Target, a two-component system response regulator from Actinomycetes: MIRVLLADDEAMIRAGVAAILSADDDIEVVSEAGDGREAVEQARRTRPDVALVDIRMPRLGGLAAVEEIRGLLPGTGVIMLTTLRRGRLHRARPRR

Starting nanobody, numbered sequentially along the chain: EVQLVESGGGLVQAGGSLRLSCVASGITLSDTLNAWYRQPPGNERDWVATIFGDLTAYADSVKGRFTVSRDNAKNTLYLQMNSLEPEDTATYYCWDFADRIWGQGTLVTVSS

A model of the two together, with the target as the first chain:
Amino acid sequence: MIRVLLADDEAMIRAGVAAILSADDDIEVVSEAGDGREAVEQARRTRPDVALVDIRMPRLGGLAAVEEIRGLLPGTGVIMLTTLRRGRLHRARPRR
Amino acid sequence: EVQLVESGGGLVQAGGSLRLSCVASGITLSDTLNAWYRQPPGNERDWVATIFGDLTAYADSVKGRFTVSRDNAKNTLYLQMNSLEPEDTATYYCWDFADRIWGQGTLVTVSS
């Protein structure tokens, strides 16, 4: 089970992504975030295997959130939403 | 330049069917996340359906009535809408997650 944090500032976009990820039996969306600050907070709380992040988020922008998550959780894979393809989440899974 | 062009909308009576098309240019749809959204008059844009490779997912309000599909040879995303209801009245948009672009939209009006 790959535990995913989904971070995107547009709720309707995030809903579509969360729904399709949940259709994959190997994936669980364990938390969601609407801005970069919330993404860091949820990453700390849920310690996901993968953080799937939209770089354009407000409030601690997407790049800054990525940098903080990498510092706090070096075992968490970080993927930009724009680069997501089938199988990418499985390859990004932490090896620890 | 990446473009998405929706078509197939129109006026239909409740219980009827429509098939929407979204033709993509400048990108290949086959392995990307693509979705249909709709904006009812006077309301916010809502998610309808997403396709990702061979996976599909639907909003509860359309599940069982709408089917999203893709024709890779034509680089076209489809939405088959059956058993249409007046609350399905909206402008329908296709969306590409990789390039984060919208199409221009196609209007669907369902009359009682």
């Amino acid at each position: 089970m790959i535990r995913v944090l989904l971070a995107d500032d547009e709720a309707m976009i995030r809903a579509g992504v969360a729904a399709i990820l949940s259709a994959d039996d190997d994936i669980e969306v364990v938390s969601e975030a609407g801005d970069g600050r919330e993404a860091v907070e949820q990453a700390r709380r849920t310690r996901p295997d993968v953080a799937l992040v939209d770089i354009r988020m407000p409030r601690l922008g997407g790049l800054a959130a990525v940098e903080e998550i990498r510092g706090l959780l070096p075992g968490t894979g970080v993927i930009m939403l724009t680069t997501l393809r089938r199988g990418r989440l499985h390859r990004a899974r932490p090896r620890r | 330049e990446v473009q998405l062009v929706e078509s197939g909308g129109g006026l239909v009576q409740a219980g009827g069917s429509l098939r929407l098309s979204c033709v993509a240019s400048g990108i290949t749809l086959s392995d990307t996340l693509n979705a249909w959204y709709r904006q009812p008059p006077g309301n916010e844009r809502d998610w309808v359906a997403t396709i990702f490779g061979d996976l599909t997912a639907y909003a509860d309000s359309v599940k069982g009535r709408f089917t999203v599909s893709r024709d890779n040879a034509k680089n076209t995303l489809y939405l088959q809408m059956n058993s249409l209801e007046p609350e399905d009245t909206a402008t329908y948009y296709c969306w590409d997650f990789a390039d984060r672009i919208w199409g221009q939209g196609t209007l669907v009006t369902v009359s009682s």

The structures and outcomes below are a model's predictions, plausible but not verified by measurement.

## Mutant 1: G53→N, F97→Y

The binder's G53, in CDR2, grazes target R86, while F97, in CDR3, rests on target I13 and V17. Are G53→N and F97→Y predicted to weaken or strengthen the association?

Result: Neither, so the starting design remains the parent sequence.

N53 leans on target R86, and Y97 keeps phenylalanine's partners, suggesting that the added hydroxyl changes little.

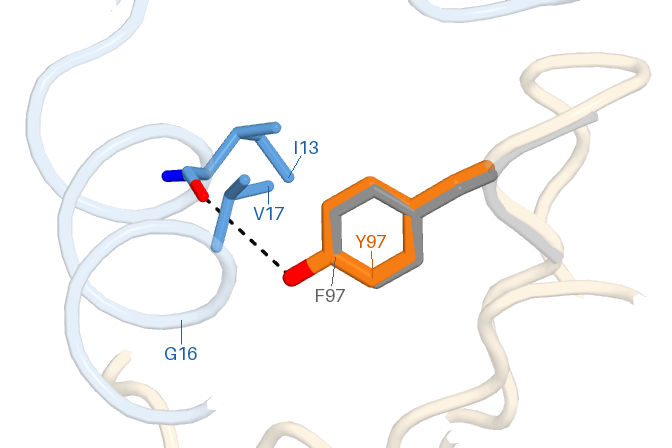
F97→Y beside target I13, G16 and V17, with the old side chain gray, the new one orange and target residues blue. These views use one predicted model apiece and draw its polar contacts as dashes; the discussion ignores those that don't recur across predictions.

## Mutant 2: T50→A, F52→M

In CDR2, T50 touches target I20, and F52 touches target I20, L84, R85 and R86. Weaker or stronger: predicted binding with T50→A and F52→M?

Result: Stronger. Both swaps enter the parent sequence.

The partners stay the same, so contacts alone don't explain the gain. Small alanine and flexible methionine may fit more comfortably around the hydrophobic I20.

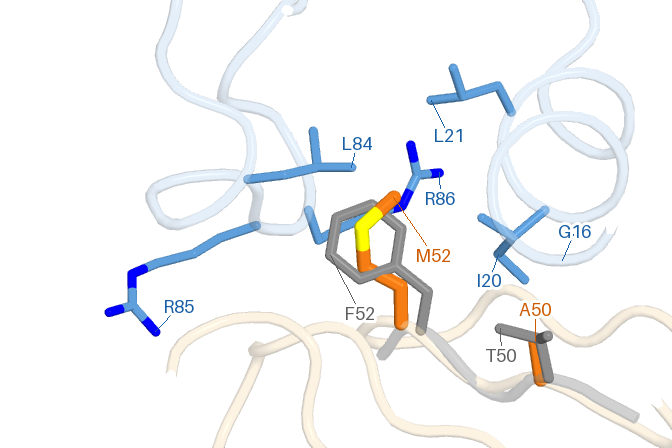
T50→A and F52→M near target I20, L84, R85 and R86.

## Mutant 3: D31→S, R100→W

D31, in CDR1, shares a backbone hydrogen bond with target R86. R100, in CDR3, forms salt bridges with target D8, E10 and D54 and lies against target T82 and the like-charged R56. Do D31→S and R100→W rate as helpful, harmful or neutral in the model?

Result: Very harmful.

No reliable binding pose emerges. Losing the salt bridges may be costly in this sequence context, though neither swap is tested alone.

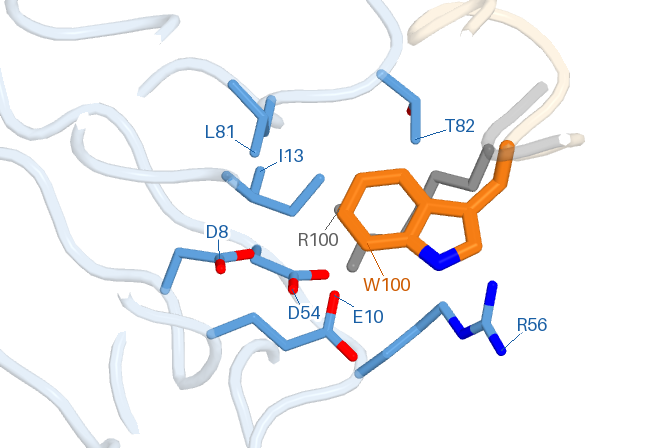
R100→W among target D8, E10, D54 and R56.

## Mutant 4: A50→V, I51→L, R100→Y

Binder A50 sits on target I20, which I51 only brushes, and R100 pairs with the target's acidic cluster. How is a mutant with A50→V, I51→L and R100→Y expected to fare against the parent sequence?

Result: Far worse.

The model cannot place it confidently. Tyrosine cannot form salt bridges and valine may crowd I20, but the cause is unresolved.

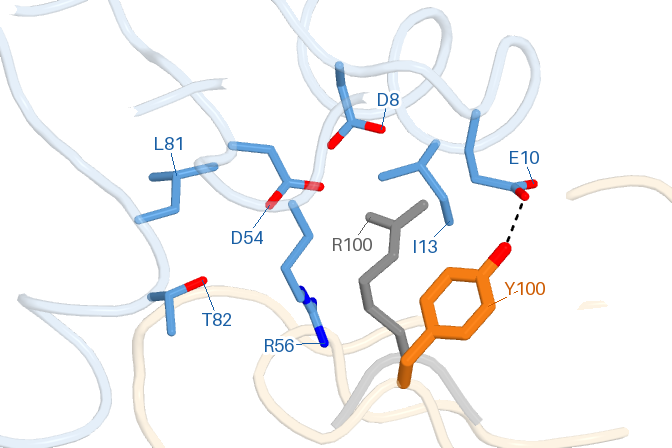
R100→Y with target D8, E10, D54 and R56.

## Mutant 5: T32→I, M52→W

T32, in CDR1, skims target L84 and R85, while M52 spans target I20 and the L84–R86 loop. Is predicted binding lost with T32→I and M52→W?

Result: Yes, it declines.

I32 settles against target R85, and W52 adds target L21, I27 and L89. More contact need not mean a better fit, and the bulky indole may be awkward here.

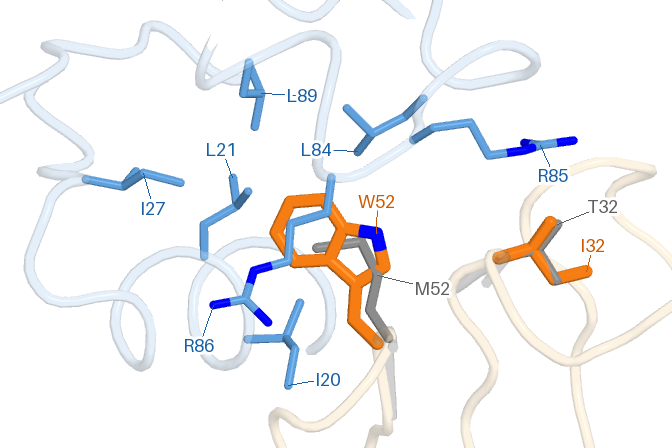
M52→W and T32→I near target I20, L21, I27, R85 and L89.

## Mutant 6: D31→S, F97→L

Binder D31 has its backbone bond to target R86, and F97 lies on target I13 and V17. Do D31→S and F97→L weaken or strengthen the modelled association?

Result: They strengthen it, and both are carried forward.

S31 loses the bond and just grazes target R85. L97 moves to target L81 and L84, and framework W47 picks up target A15. Leucine nestling among leucines is a plausible source of the gain. D31→S also now looks an unlikely sole cause of mutant 3's decline.

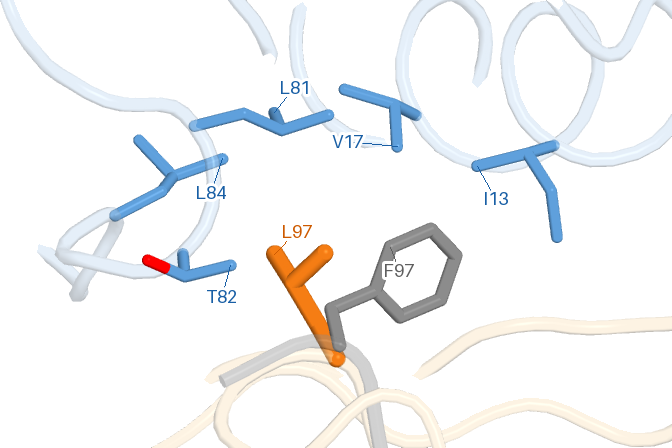
F97→L with target I13, V17, L81 and L84.

## Mutant 7: D54→L, R100→F

The binder's own D54, in CDR2, forms a salt bridge with target R86, while R100 engages the acidic cluster. Is computed binding weaker or stronger with D54→L and R100→F?

Result: Much weaker.

The binder's position becomes uncertain, perhaps because charge pairing disappears at two sites at once.

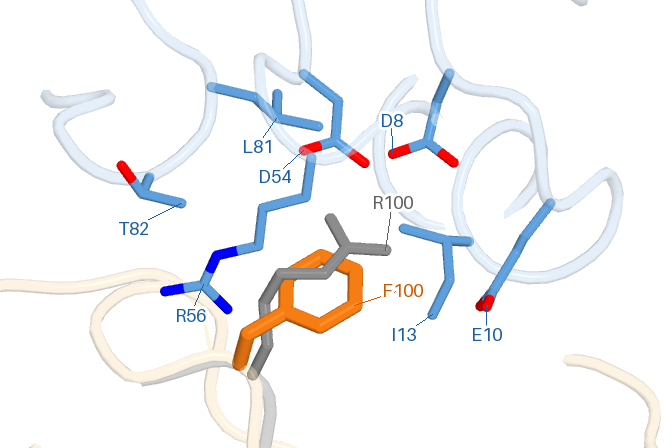
R100→F beside target D8, E10, D54 and R56.

## Mutant 8: S31→D, G53→I, L55→S

Binder S31 and G53 lightly touch target R85 and R86, respectively. L55, in CDR2, nestles against target I20, A23, D24 and R86. Rate S31→D, G53→I and L55→S: predicted to help, hurt or be neutral?

Result: They hurt badly.

D31 skims target L84 and R85, and I53 meets target R86, which binder M52 lets go. S55 retains only I20. Serine is probably too small and polar to replace leucine, and isoleucine may displace M52.

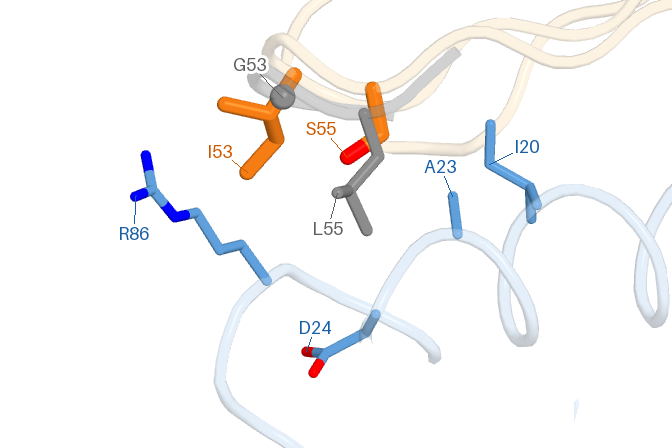
L55→S and G53→I near target I20, A23, D24 and R86.

## Mutant 9: S31→T, W95→F, R100→W

Binder S31 brushes target R85, W95 in CDR3 covers target I13, and R100 holds its salt bridges beside target R56. How does the model expect S31→T, W95→F and R100→W to fare against the parent sequence?

Result: Better. All three join the parent sequence.

T31 grazes target R85 and R86, and F95 stays on I13. W100 lies across target I13, D54, R56, L81 and T82, trading salt bridges for broad packing and removing a positive charge near R56. Since R100→W also appears in mutant 3, context seems to matter: the smaller F95 and L97 may make room for the indole.

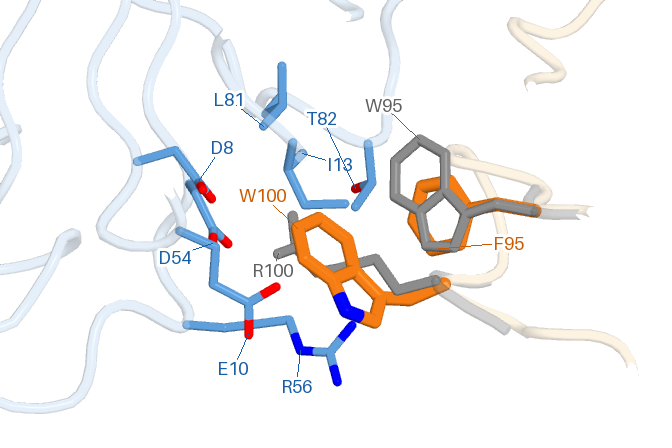
R100→W and W95→F with target I13, D54, R56, L81 and T82.

## Mutant 10: L55→I, L97→Y

Binder L55 reaches target I20, A23, D24 and R86, while L97 meets target L81 and L84. Is binding expected to be lost with L55→I and L97→Y?

Result: Yes, it declines sharply.

I55 keeps only I20, and Y97 shifts to target I13 and V17. Isoleucine is as greasy as leucine, so shape probably matters at 55, though the ring at 97 may share the blame.

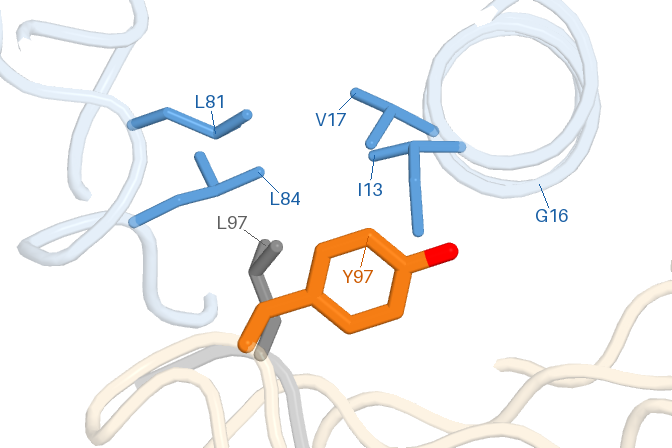
L97→Y among target I13, V17, L81 and L84.

## Mutant 11: D54→N, F95→A

Binder D54 pairs with target R86, and F95 rests on target I13. Are D54→N and F95→A predicted to weaken or strengthen the association?

Result: They weaken it greatly.

The model finds no convincing arrangement. Asparagine lacks the charge for a salt bridge, and alanine probably leaves a gap over I13.

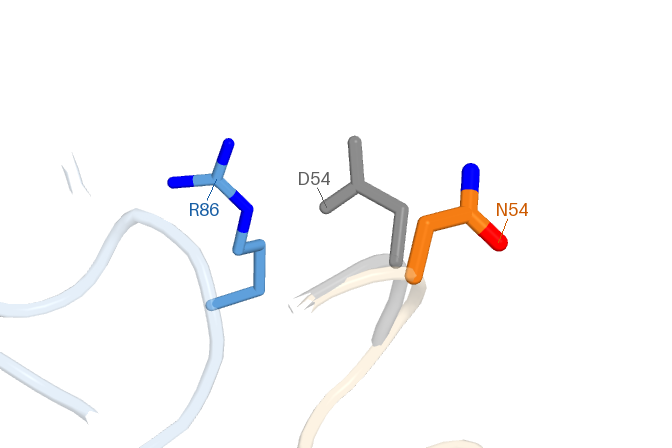
Binder D54→N beside target R86, overlaid on the parent's pose.

## Mutant 12: L33→E, A50→G, D54→N

L33, in CDR1, contacts target V17 and I20. Binder A50 also touches I20, and binder D54 pairs with target R86. Weaker or stronger: modelled binding with L33→E, A50→G and D54→N?

Result: Far weaker.

E33 and G50 hardly reach I20, and N54 offers R86 only a hydrogen bond. Binder M52 also loses I20, and W47 loses target A15. Putting a charge against this hydrophobic helix while thinning its cover probably loosens the interface.

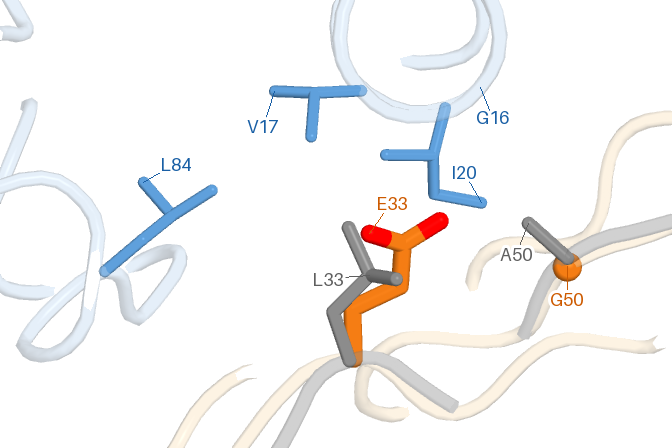
L33→E and A50→G near target G16, V17, I20 and L84.

## Mutant 13: L55→M, L97→K

Binder L55 lies among target I20, A23, D24 and R86, and L97 against target L81 and L84. Do L55→M and L97→K rate as helpful, harmful or neutral in the prediction?

Result: Severely harmful.

There is no trustworthy pose to inspect, but charged lysine is likely a poor partner for two leucines.

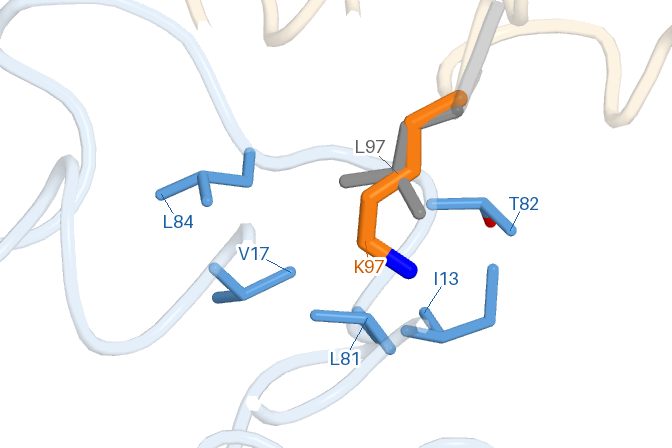
L97→K near target L81 and L84, overlaid on the parent's pose.

## Mutant 14: L33→I, A57→P, L97→I

Binder L33 touches target V17 and I20, A57 in CDR2 touches target A19 and I20, and L97 meets target L81 and L84. How do L33→I, A57→P and L97→I fare against the parent sequence in the model?

Result: Much worse.

The complex is too uncertain to reveal why. Isoleucine branches closer to the backbone than leucine and may fit poorly, while proline may distort CDR2.

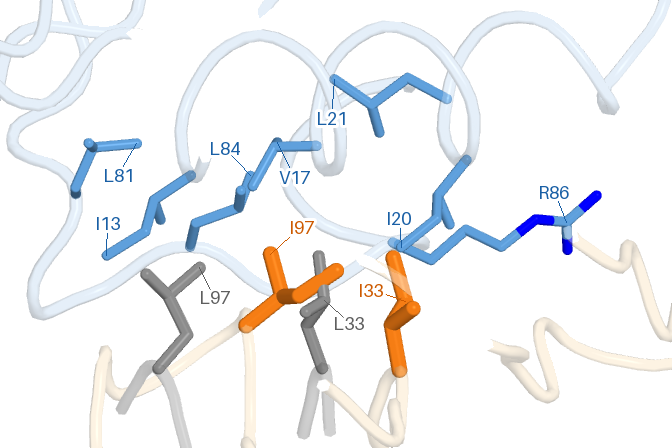
L97→I and L33→I with target V17, I20, L81 and L84.

## Mutant 15: L55→G, F95→I

Binder L55 spans target I20, A23, D24 and R86, and F95 covers target I13. Is predicted binding lost with L55→G and F95→I?

Result: Yes, it falls steeply.

No dependable placement is found. Glycine has no side chain to fill leucine's space, and isoleucine may cover I13 less well than a ring.

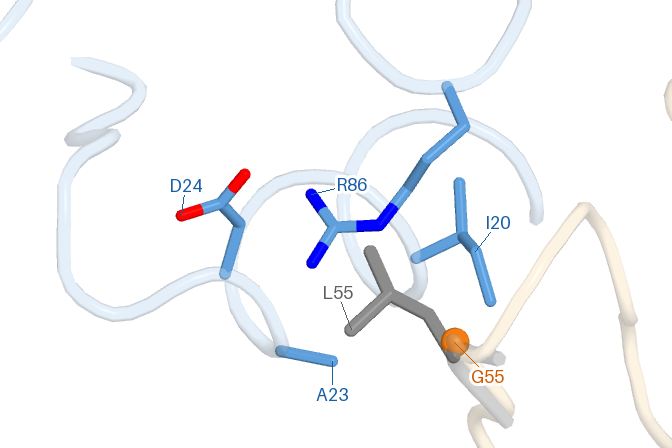
L55→G beside target I20, A23, D24 and R86, overlaid on the parent's pose.

## Mutant 16: M52→W, L97→F, W100→R

Binder M52 contacts target I20 and L84–R86, L97 contacts target L81 and L84, and W100 covers target I13, D54, R56, L81 and T82. Do M52→W, L97→F and W100→R weaken or strengthen the computed association?

Result: They weaken it greatly.

W52 adds target L21 and L89, F97 returns to target I13 and V17, and R100 forms salt bridges with target D8, D9, E10 and D54. Binder W47 and L55 lose target A15 and A23, respectively. The salt bridges apparently cannot offset the altered packing.

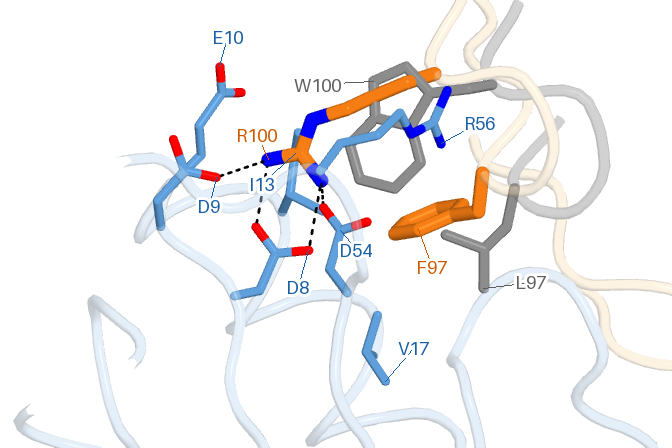
W100→R and L97→F among target D8, D9, E10, I13, V17 and D54.

## Mutant 17: I51→V, L97→D

Binder I51 only skims target I20, while L97 sits on target L81 and L84. Is binding expected to be weaker or stronger with I51→V and L97→D?

Result: Much weaker.

The model settles on no clear pose. With I51 so peripheral, the likelier cause is aspartate's charge facing a hydrophobic patch.

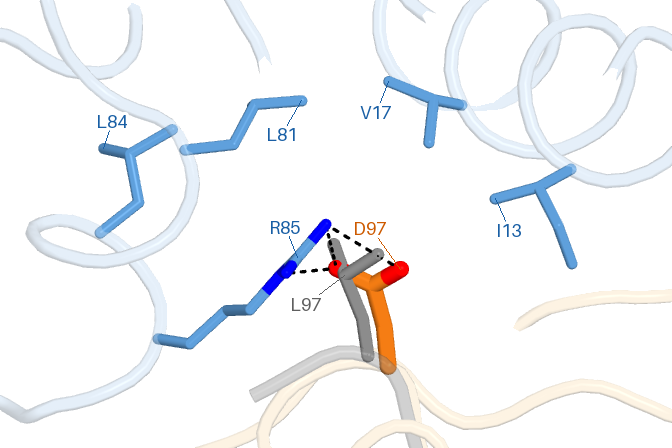
L97→D near target I13, V17, L81 and L84.

## Mutant 18: L97→F, W100→R

Binder L97 meets target L81 and L84, and W100 spreads over target I13, D54, R56, L81 and T82. Rate L97→F and W100→R: predicted to help, hurt or be neutral?

Result: They hurt badly, even without mutant 16's M52→W.

F97 touches target I13, G16 and V17 and makes a backbone hydrogen bond to target R56. R100 regains the acidic cluster but sits near the like-charged R56. Binder W47, L55 and W102 lose target A15, D24 and I13, respectively. Leucine and tryptophan together seem to seat the whole binder better.

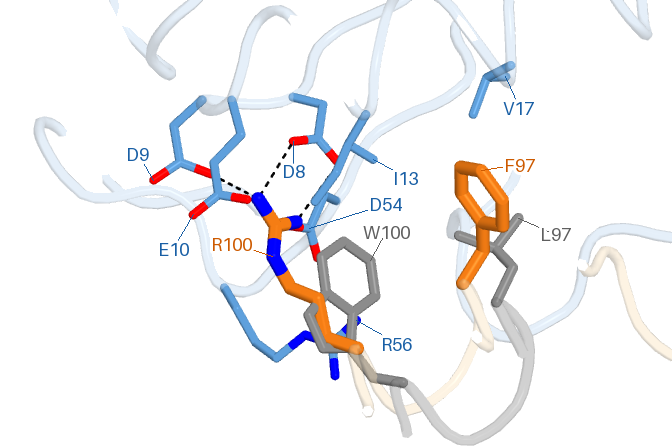
L97→F and W100→R with target D8, E10, I13, V17 and R56.

## What the predictions favor

The best design is mutant 9, predicted to bind far better than the start. It carries D31→T, T50→A, F52→M, W95→F, F97→L and R100→W.

Final nanobody: EVQLVESGGGLVQAGGSLRLSCVASGITLSTTLNAWYRQPPGNERDWVAAIMGDLTAYADSVKGRFTVSRDNAKNTLYLQMNSLEPEDTATYYCFDLADWIWGQGTLVTVSS

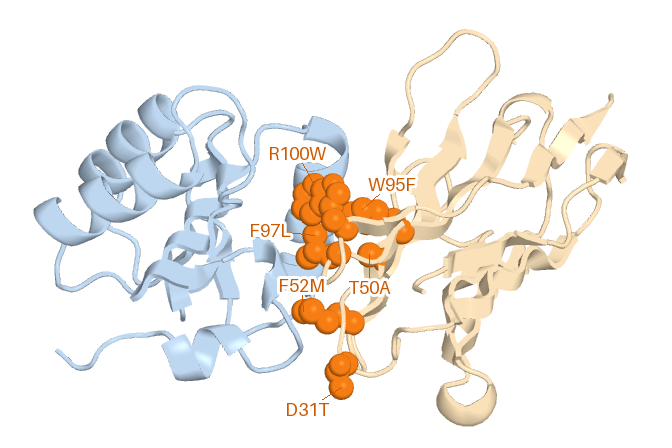
The final complex, with the target pale blue, the binder pale orange and side chains that differ from the start as orange spheres.

The predictions favor a close hydrophobic fit along the target's helix. Framework Y37, R45, W47 and W102, never varied here, cover the stretch from target M12 to A19. Binder L33, a small A50, a flexible M52, L55 and A57 surround target I20, while the acidic binder D54 pairs with target R86.

In CDR3, the favored combination is an aromatic F95 on target I13, L97 on target L81 and L84, and a broad W100 across target R56, L81 and T82. A ring at 100 comes out ahead only in a design that also has F95 and L97.

Every mutant combines swaps, so rules for single positions remain inferences. Still, the model disfavors designs with charge at 33 or 97, tryptophan at 52, a nonaromatic residue at 95, or a replacement for the binder's D54 or L55. Extra contacts and salt bridges seem to count for less than side chains whose shapes fit together.